The target is a PadR family transcriptional regulator from Corynebacterium.

Target sequence: MYDITINQGINDDCCGRGGHKRHRRRMHRRHGQHGHHGQHRRGRGRGGRAGRGDLRHVLLVLLAEQPMHGYQLINEISERTDGAWTPSPGGIYPNLSLLEDEGLITMSVEDGRKMATLTADGRGRVEANPEWAGILDDYRERSDEDPRGRYGVAFRELKEAVRGAGVDKQDAVADVIAEAARRIRGL

Starting binder: SLEAHDRLRARLDRLKRDGGSEDEFEDLLDEIDANAPASAGDPELKYLFYDLYEEAFEYKRETFRRR

Modelled complex:
């Protein structure tokens, strides 16, 4: 976080909570305490941490589709990555603030919540970087291909079975999926 | 839990009323964020934590905006 008058401070910061608590970046700094945050890696962190540039870029890509508020952005990232990546509010809201400061989005209030909308400059940035559209797929594919992840293997097998089922089996498939969901919630 | 949310809401209201420091707001934000995953099994409770985080974040940002 930026401090007071001098603080060109930065967001933080990396991984550590229970597999994910290794690192939480502080974005504020007093004089002489700034941490460096300029690393732009694709998100490969174990424990659900993403690279800093990945979240910022994914937010822009998603907002190119439609305006969204922070909760919707969290849900979209989680859904499109099949749960491999679920950002926290502490990841989302500071990044939205930075994007607004850079003129890439605007924020408007809808029913007491802020809605993010891509500006023309933001749209131009997304169009100039078409590779950003693949970031969410990279996270999802990594999860699908982890050979030691029983969860990932099982989910991939389920997706393949659903894809291979004929249209005439859709109701039966839906029943199986609904029952699995009920059993999982009961654990 | 809703109890955790209500406690953190009260803390935010107190910091706003009493003029809390930037560090105190940052500590509050960290605690709100840490509790949000604990409420993952209740979508409405998640909304409450997200709303609380956003409110606290915006208040801190506006209050300590650099000039």
């Amino acid at each position: 976080m930026y401090d007071i008058t001098i603080n060109q401070g930065i967001n933080d910061d990396c991984c550590g909570r229970g597999g994910h608590k290794r690192h939480r970046r502080r974005m504020h700094r007093r004089h002489g305490q700034h941490g460096h945050h300029g690393q732009h890696r694709r998100g490969r962190g174990r424990g659900g941490r993403a690279g800093r540039g990945d979240l910022r870029h994914v937010l822009l890509v998603l907002l190119a589709e439609q305006p969204m508020h922070g909760y919707q952005l969290i849900n979209e990232i989680s859904e499109r990555t099949d749960g491999a990546w679920t950002p926290s509010p502490g990841g989302i809201y500071p990044n939205l603030s930075l994007l607004e400061d850079e003129g890439l989005i605007t924020m408007s209030v809808e029913d007491g919540r802020k809605m993010a909308t891509l500006t023309a400059d933001g749209r131009g940035r997304v169009e100039a970087n078409p590779e950003w559209a693949g970031i969410l797929d990279d996270y999802r594919e990594r999860s699908d291909e982890d050979p030691r992840g029983r969860y990932g293997v099982a989910f991939r097998e389920l997706k393949e079975a659903v894809r291979g089922a004929g249209v005439d089996k859709q109701d039966a498939v839906a029943d199986v999926i609904a029952e699995a969901a009920r059993r999982i919630r009961g654990l | 839990s809703l109890e955790a949310h209500d406690r953190l809401r009260a803390r935010l209201d107190r910091l706003k009323r009493d003029g809390g420091s930037e560090d105190e707001f940052e500590d509050l934000l960290d605690e709100i964020d840490a509790n949000a995953p604990a409420s993952a099994g209740d979508p409405e409770l998640k909304y409450l934590f997200y709303d609380l985080y956003e409110e606290a974040f915006e208040y801190k940002r506006e209050t300590f905006r650099r000039r």

Every structure and binding effect described here was computed, and none was measured.

The first trial was D51S/E54V/E58K, which the model said greatly weakened the interface. In the starting design, the binder's third helix had formed salt bridges from Asp51 to the target's Arg113 and from Glu58 to its Lys114, while Glu54 lay against the target's Tyr93 and hydrogen-bonded to the Lys114 backbone. The variant had no reliable binding pose. Removing these acids and putting a lysine opposite a basic strand probably spoiled the charge match. The starting design remained the template for further substitutions.

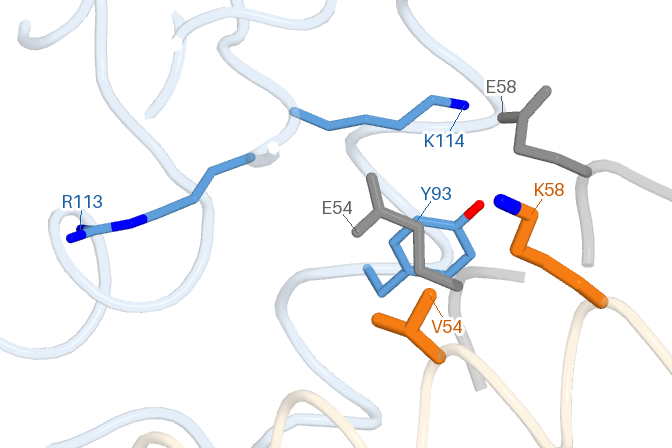
E54V and E58K near the target's Tyr93, Arg113 and Lys114, with old side chains gray, new ones orange and target residues blue. Throughout, dashed lines are the polar contacts of just the one model drawn; a bond that most other predictions lack is treated as absent in the text.

E22P/E54D/R66H was likely a setback. Binder positions 22 and 66 had no lasting target contact before or after. Asp54 still rested on the target's Tyr93, but traded the backbone hydrogen bond to Lys114 for a salt bridge with it. The pose moved, and the binder's Arg61 lost its salt bridge to the target's Glu100. The shorter acid may have pulled the helix out of position, though the other substitutions could also have mattered.

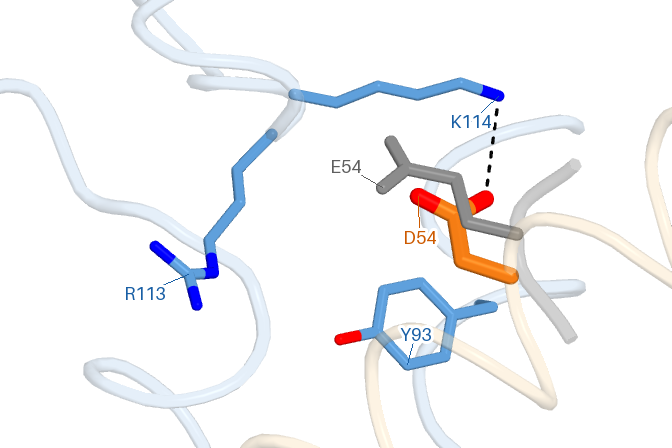
E54D with the target's Tyr93, Arg113 and Lys114.

As a variant of the template, D33K/R66L was predicted to be a much weaker binder, and it could not be placed with confidence. Asp33, on the binder's second helix, had hydrogen-bonded to the target's Ser88 and to the backbone of Gly90, where a target helix begins. Aspartate is well suited to accepting hydrogen bonds from exposed backbone amides at such a spot, and lysine cannot do so. Since the binder's Arg66 had made no regular contact, D33K was the likelier cause.

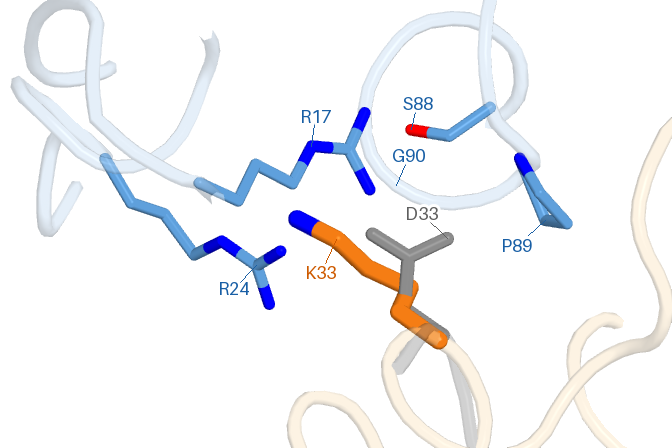
D33K laid onto the template's pose, near the target's Ser88, Pro89 and Gly90.

The D30L/E54R variant bound far worse in the prediction. Binder position 30 stayed out of contact. Arg54 kept the packing against the target's Tyr93 but lost the hydrogen bond to the Lys114 backbone. As the binder shifted, its Tyr50 left the target's Ile74 for Gly70 and Tyr93, its Tyr53 reached the target's Pro94, and the salt bridges to the target's Arg113 and Glu100 broke. A positive charge beside Arg113 and Lys114 plausibly cost more than the new packing returned.

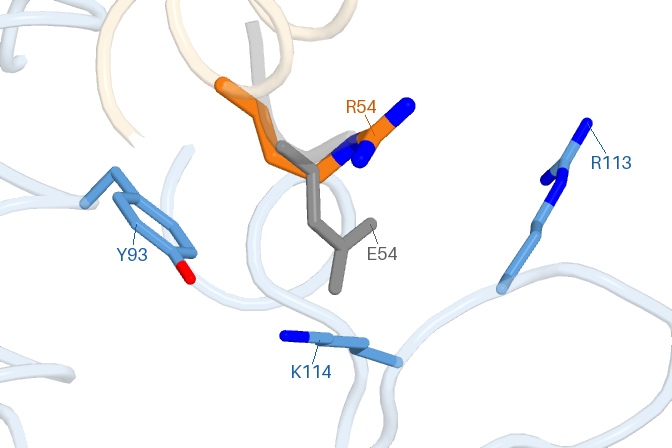
E54R with the target's Tyr93, Arg113 and Lys114.

According to the model, A36L/E54Y severely weakened the interface, leaving no dependable pose. Ala36, on the binder's second helix, had sat against the target's Pro89, where leucine may have been too large. Tyrosine at binder position 54 could in principle stack on the target's Tyr93, but it added bulk and gave up the acid beside the basic strand. Either substitution could have been responsible.

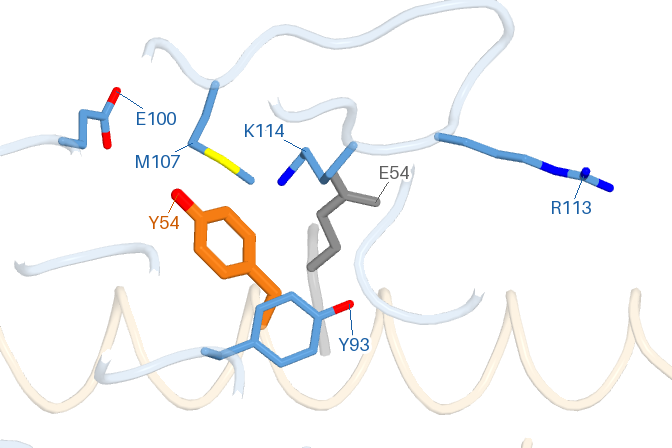
E54Y among the target's Tyr93, Glu100, Met107, Arg113 and Lys114.

D33Y/Y53F was likely a major setback, and the model found no convincing arrangement for it. Tyr53, on the binder's third helix, had covered the target's Pro89, Gly90 and Tyr93. Phenylalanine kept the ring and dropped only the hydroxyl. The more drastic change, and so the stronger suspect, was putting a bulky aromatic in place of the small acid that had hydrogen-bonded to the target's Ser88 and Gly90.

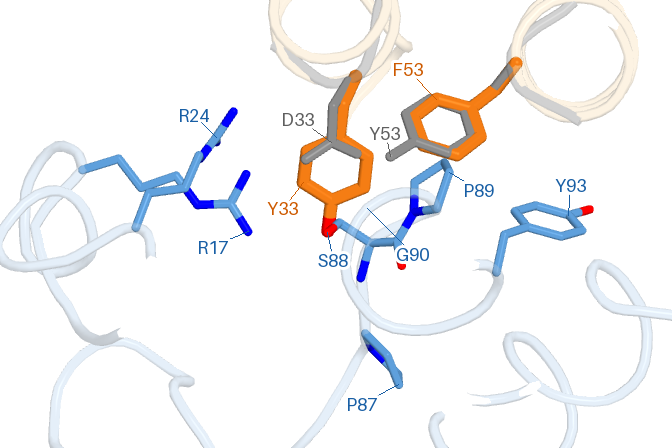
D33Y and Y53F laid onto the template's pose, near the target's Ser88, Pro89, Gly90 and Tyr93.

Compared with the template, Y50S/R61K was a stronger predicted binder. The binder's Tyr50 had packed against the target's Tyr71, Ile74 and Pro89, whereas Ser50 hydrogen-bonded to the target's Tyr93. Lys61 kept Arg61's hydrogen bond to the target's Ser97, and shed both the salt bridge to Glu100 and the close approach to the like-charged Lys114. In the adjusted pose, the binder's Tyr47 gained a hydrogen bond to the target's Arg113, while Asp51 lost its salt bridge and Glu54 its backbone hydrogen bond. A better fit with the smaller side chain, or less repulsion, may have outweighed the losses. This variant became the template.

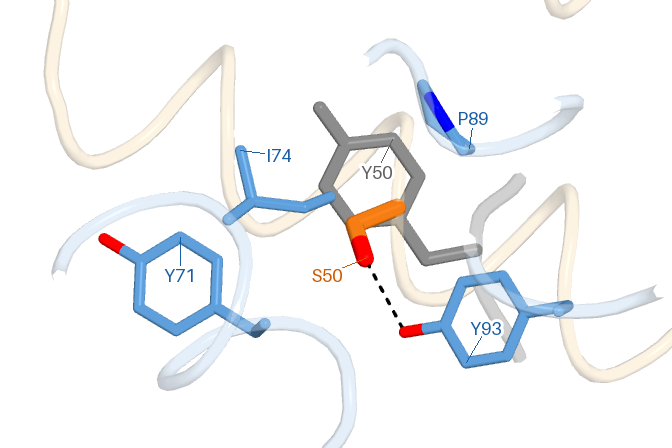
Y50S with the target's Tyr71, Ile74, Pro89 and Tyr93.

The D33L/Y53L variant was expected to bind much worse, and no trustworthy pose emerged. Leucine at binder position 33 was close to aspartate in size, but could not hydrogen-bond to the target's Ser88 or Gly90. At position 53 it stayed hydrophobic but lacked the flat face that had lain over the target's Pro89, Gly90 and Tyr93. Both losses could have contributed.

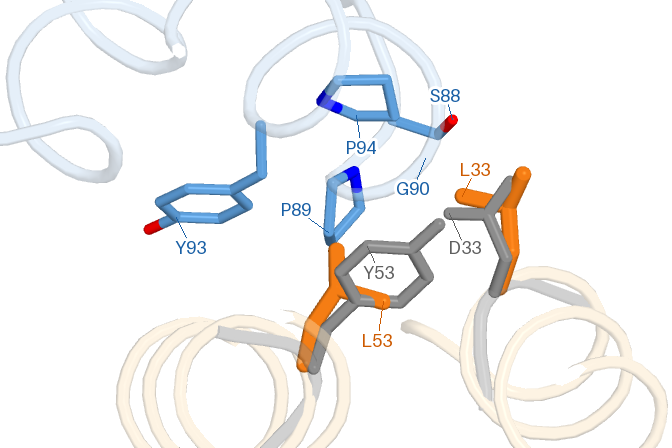
D33L and Y53L laid onto the template's pose, near the target's Ser88, Pro89, Gly90, Tyr93 and Pro94.

The model said E54V/K61N weakened the interface substantially. Val54 still touched the target's Tyr93, but Asn61 only grazed the target's Ser97, to which lysine had hydrogen-bonded. The binder moved, bringing its Lys46 onto the target's Tyr71 and restoring the salt bridge from Asp51 to the target's Arg113, while Ser50 lost its hydrogen bond. Asparagine was probably too short, and valine was uncharged and less suited to a helix than glutamate.

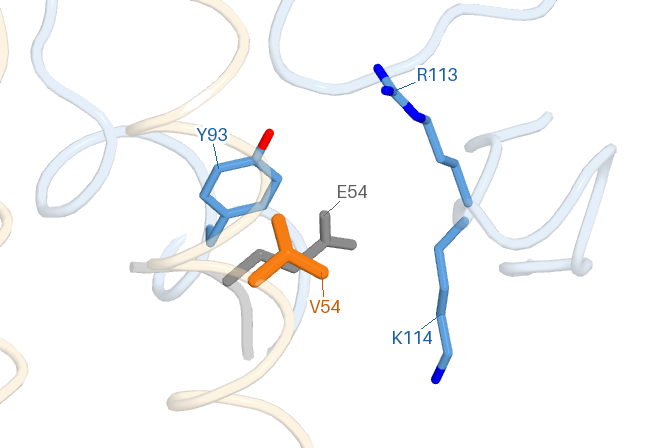
E54V with the target's Tyr93, Arg113 and Lys114.

A40L/E54Q was likely a step backward. Ala40, in a binder loop, had just brushed the target's Glu160, and leucine found no consistent partner. Gln54 preserved the packing on the target's Tyr93. In the altered pose, the binder's Lys61 gained a salt bridge to the target's Asp101, but its Tyr47 came away from the target's Arg113. Since glutamine nearly matches glutamate in shape, the result suggested that the charge at position 54 mattered, although A40L was not tested separately.

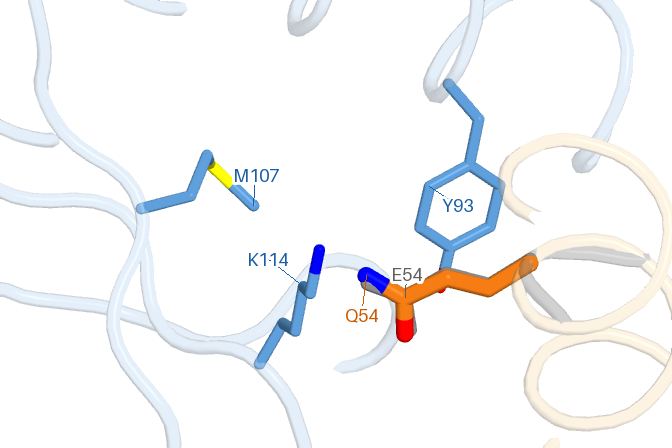
E54Q near the target's Tyr93, Met107 and Lys114, with the template laid onto the variant's pose.

Relative to the template, P37R/E58D was a stronger binder by prediction. Pro37, on the binder's second helix, had made no stable contact, but arginine reached across to lie against the target's Ser88. Asp58 kept glutamate's packing and salt bridge with the target's Lys114. The pose changed so that the binder's Asp51 and Glu54 both paired with the target's Arg113, and its Lys61 with the target's Asp101. The added reach and improved charge pairing could each explain the gain. Both substitutions were carried into the template.

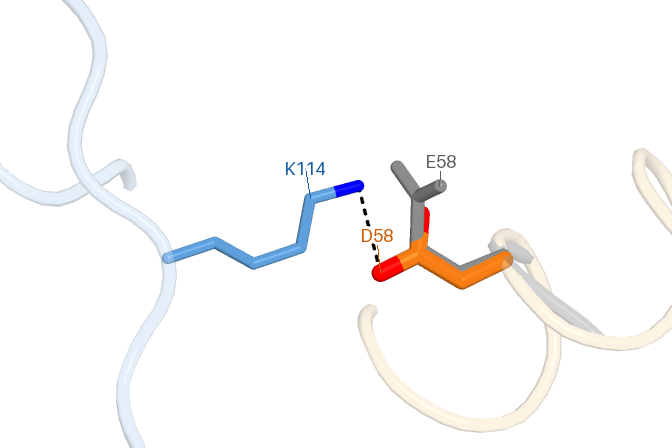
E58D beside the target's Lys114, with the previous template laid onto the variant's pose.

The H5F/A40I variant was computed to bind about as well as the template. Position 5, on the binder's first helix, had no persistent contact with either side chain. In the loop, Ala40 had skimmed the target's Asn7, and after a shift in pose Ile40 skimmed its Thr86 instead. The added hydrophobic bulk apparently found little to bury itself against, and the template was unchanged.

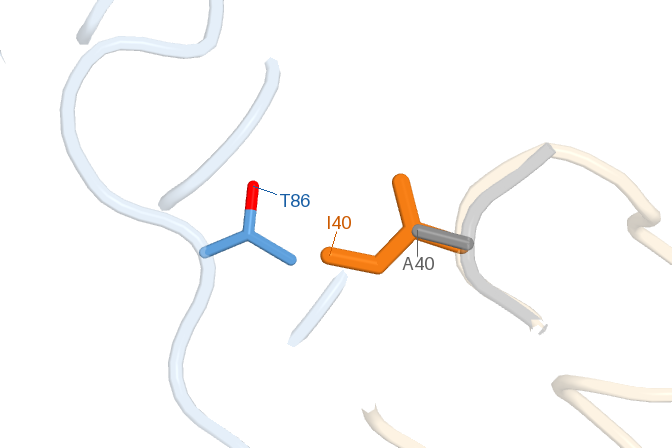
A40I beside the target's Thr86, with the template laid onto the variant's pose.

The model said E3P/A40R/K46H strengthened the interface. Position 3, on the binder's first helix, remained out of contact. Arg40 lay along the target's Thr86 and hydrogen-bonded to its backbone, which alanine, leucine and isoleucine side chains cannot do. On the binder's third helix, Lys46 had only glanced off the target's Tyr71 and Thr86, whereas His46 packed against Tyr71 and hydrogen-bonded to it. As the binder resettled, its Ser50 gave up the hydrogen bond to the target's Tyr93 and packed on Pro89, and the salt bridges to the target's Arg113 disappeared. The new contacts at positions 40 and 46 presumably more than compensated, and all three substitutions entered the template.

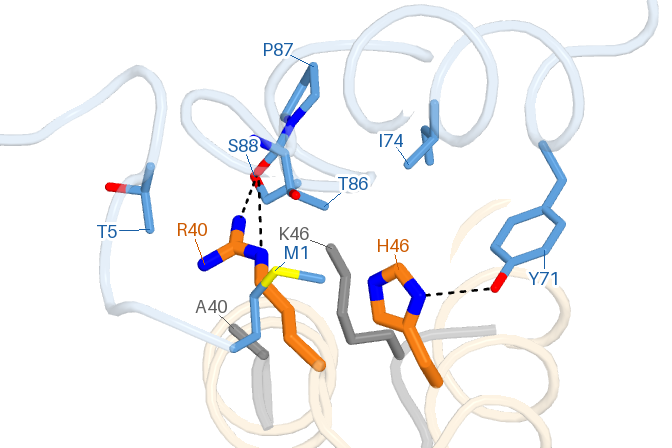
A40R and K46H near the target's Tyr71, Ile74, Thr86, Pro87 and Ser88.

D33S/H46R/F57E was likely a large setback, with no credible pose. Serine at binder position 33 lacked the charge and reach of the aspartate that had held the target's Ser88 and Gly90. Arginine replaced the compact histidine ring against the target's Tyr71. Phe57, on the binder's third helix, had packed on the target's Tyr93, Pro94 and Ser97, a largely nonpolar patch where glutamate would be costly to bury. The blame could not be divided among them.

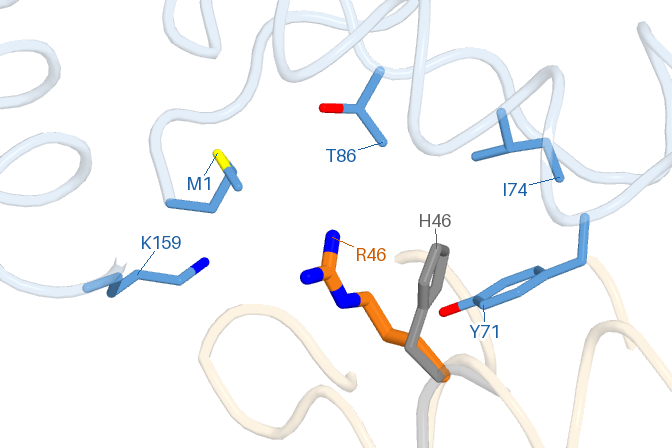
H46R laid onto the template's pose, near the target's Tyr71, Ile74 and Thr86.

Set against the template, Y53E/K61R was a far weaker predicted binder and lacked a well-defined pose. The binder's Lys61 had hydrogen-bonded to the target's Ser97 and formed salt bridges with Glu100 and Asp101. Arginine kept that charge and had been accommodated in the starting design. The likelier problem was Y53E, which put a carboxylate where an aromatic ring had covered the target's Pro89, Gly90 and Tyr93.

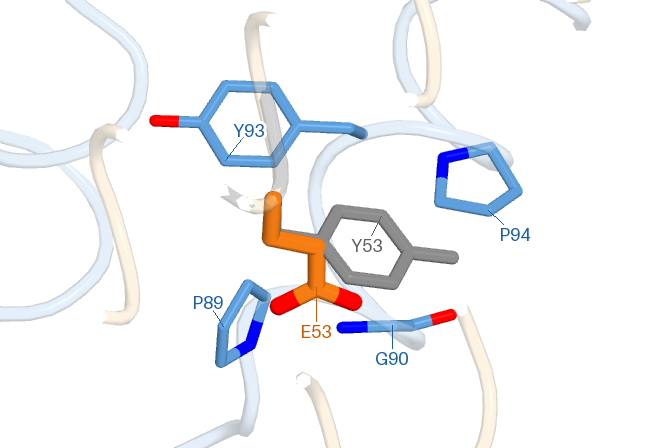
Y53E laid onto the template's pose, near the target's Pro89, Gly90, Tyr93 and Pro94.

The Y53F/F57T/D58E variant bound much worse in the model, and its placement was uncertain. D58E restored an acid that had already paired with the target's Lys114 in earlier designs. Threonine at binder position 57 was probably too small to cover the target's Tyr93, Pro94 and Ser97 as phenylalanine had. Y53F was never tried alone, so the value of the tyrosine hydroxyl remained unresolved.

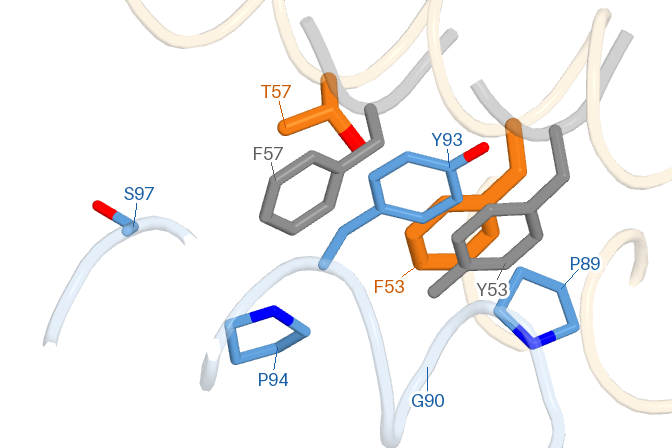
Y53F and F57T with the target's Pro89, Gly90, Tyr93, Pro94 and Ser97.

The best design overall carried E3P/P37R/A40R/K46H/Y50S/E58D/R61K. It had a confidently modelled interface and was predicted to bind far better than the starting design.

Final binder: SLPAHDRLRARLDRLKRDGGSEDEFEDLLDEIDANARASRGDPELHYLFSDLYEEAFDYKKETFRRR

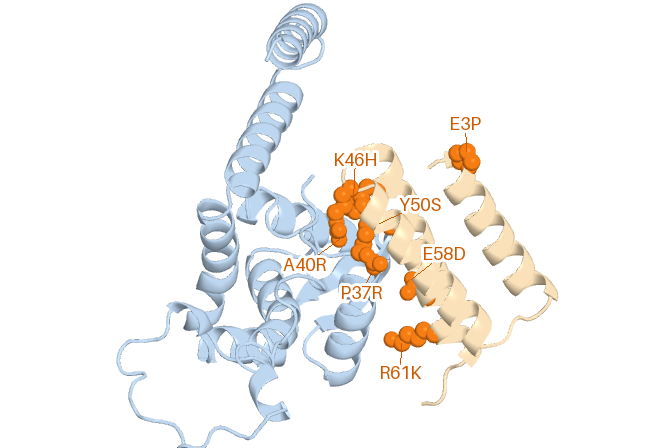
The whole final complex, with the target pale blue, the binder pale orange and side chains that differ from the start shown as orange spheres.

Although the substitutions were always tested in groups, the predictions favored a consistent picture. At the center were the binder's Asp33, hydrogen-bonding to the target's Ser88 and Gly90, a small Ala36 against the target's Pro89, and aromatic rings at binder positions 53 and 57 over the target surface from Pro89 to Ser97. On one flank, they favored long arginines at binder positions 37 and 40 to reach the target's Ser88 and Thr86, with His46, Tyr47 and a small Ser50 around the target's Tyr71. On the other, they favored glutamate at binder position 54 against the target's Tyr93, an acid at 58 for its Lys114, and lysine at 61 for its Ser97, Glu100 and Asp101.

The predictions argued against replacing the binder's Asp33 or Glu54, even with similarly shaped residues, against losing the rings at 53 and 57, and against positive charges at 54 or 58, opposite the target's basic strand. Variants with extra hydrophobic bulk at binder position 40 showed no predicted benefit.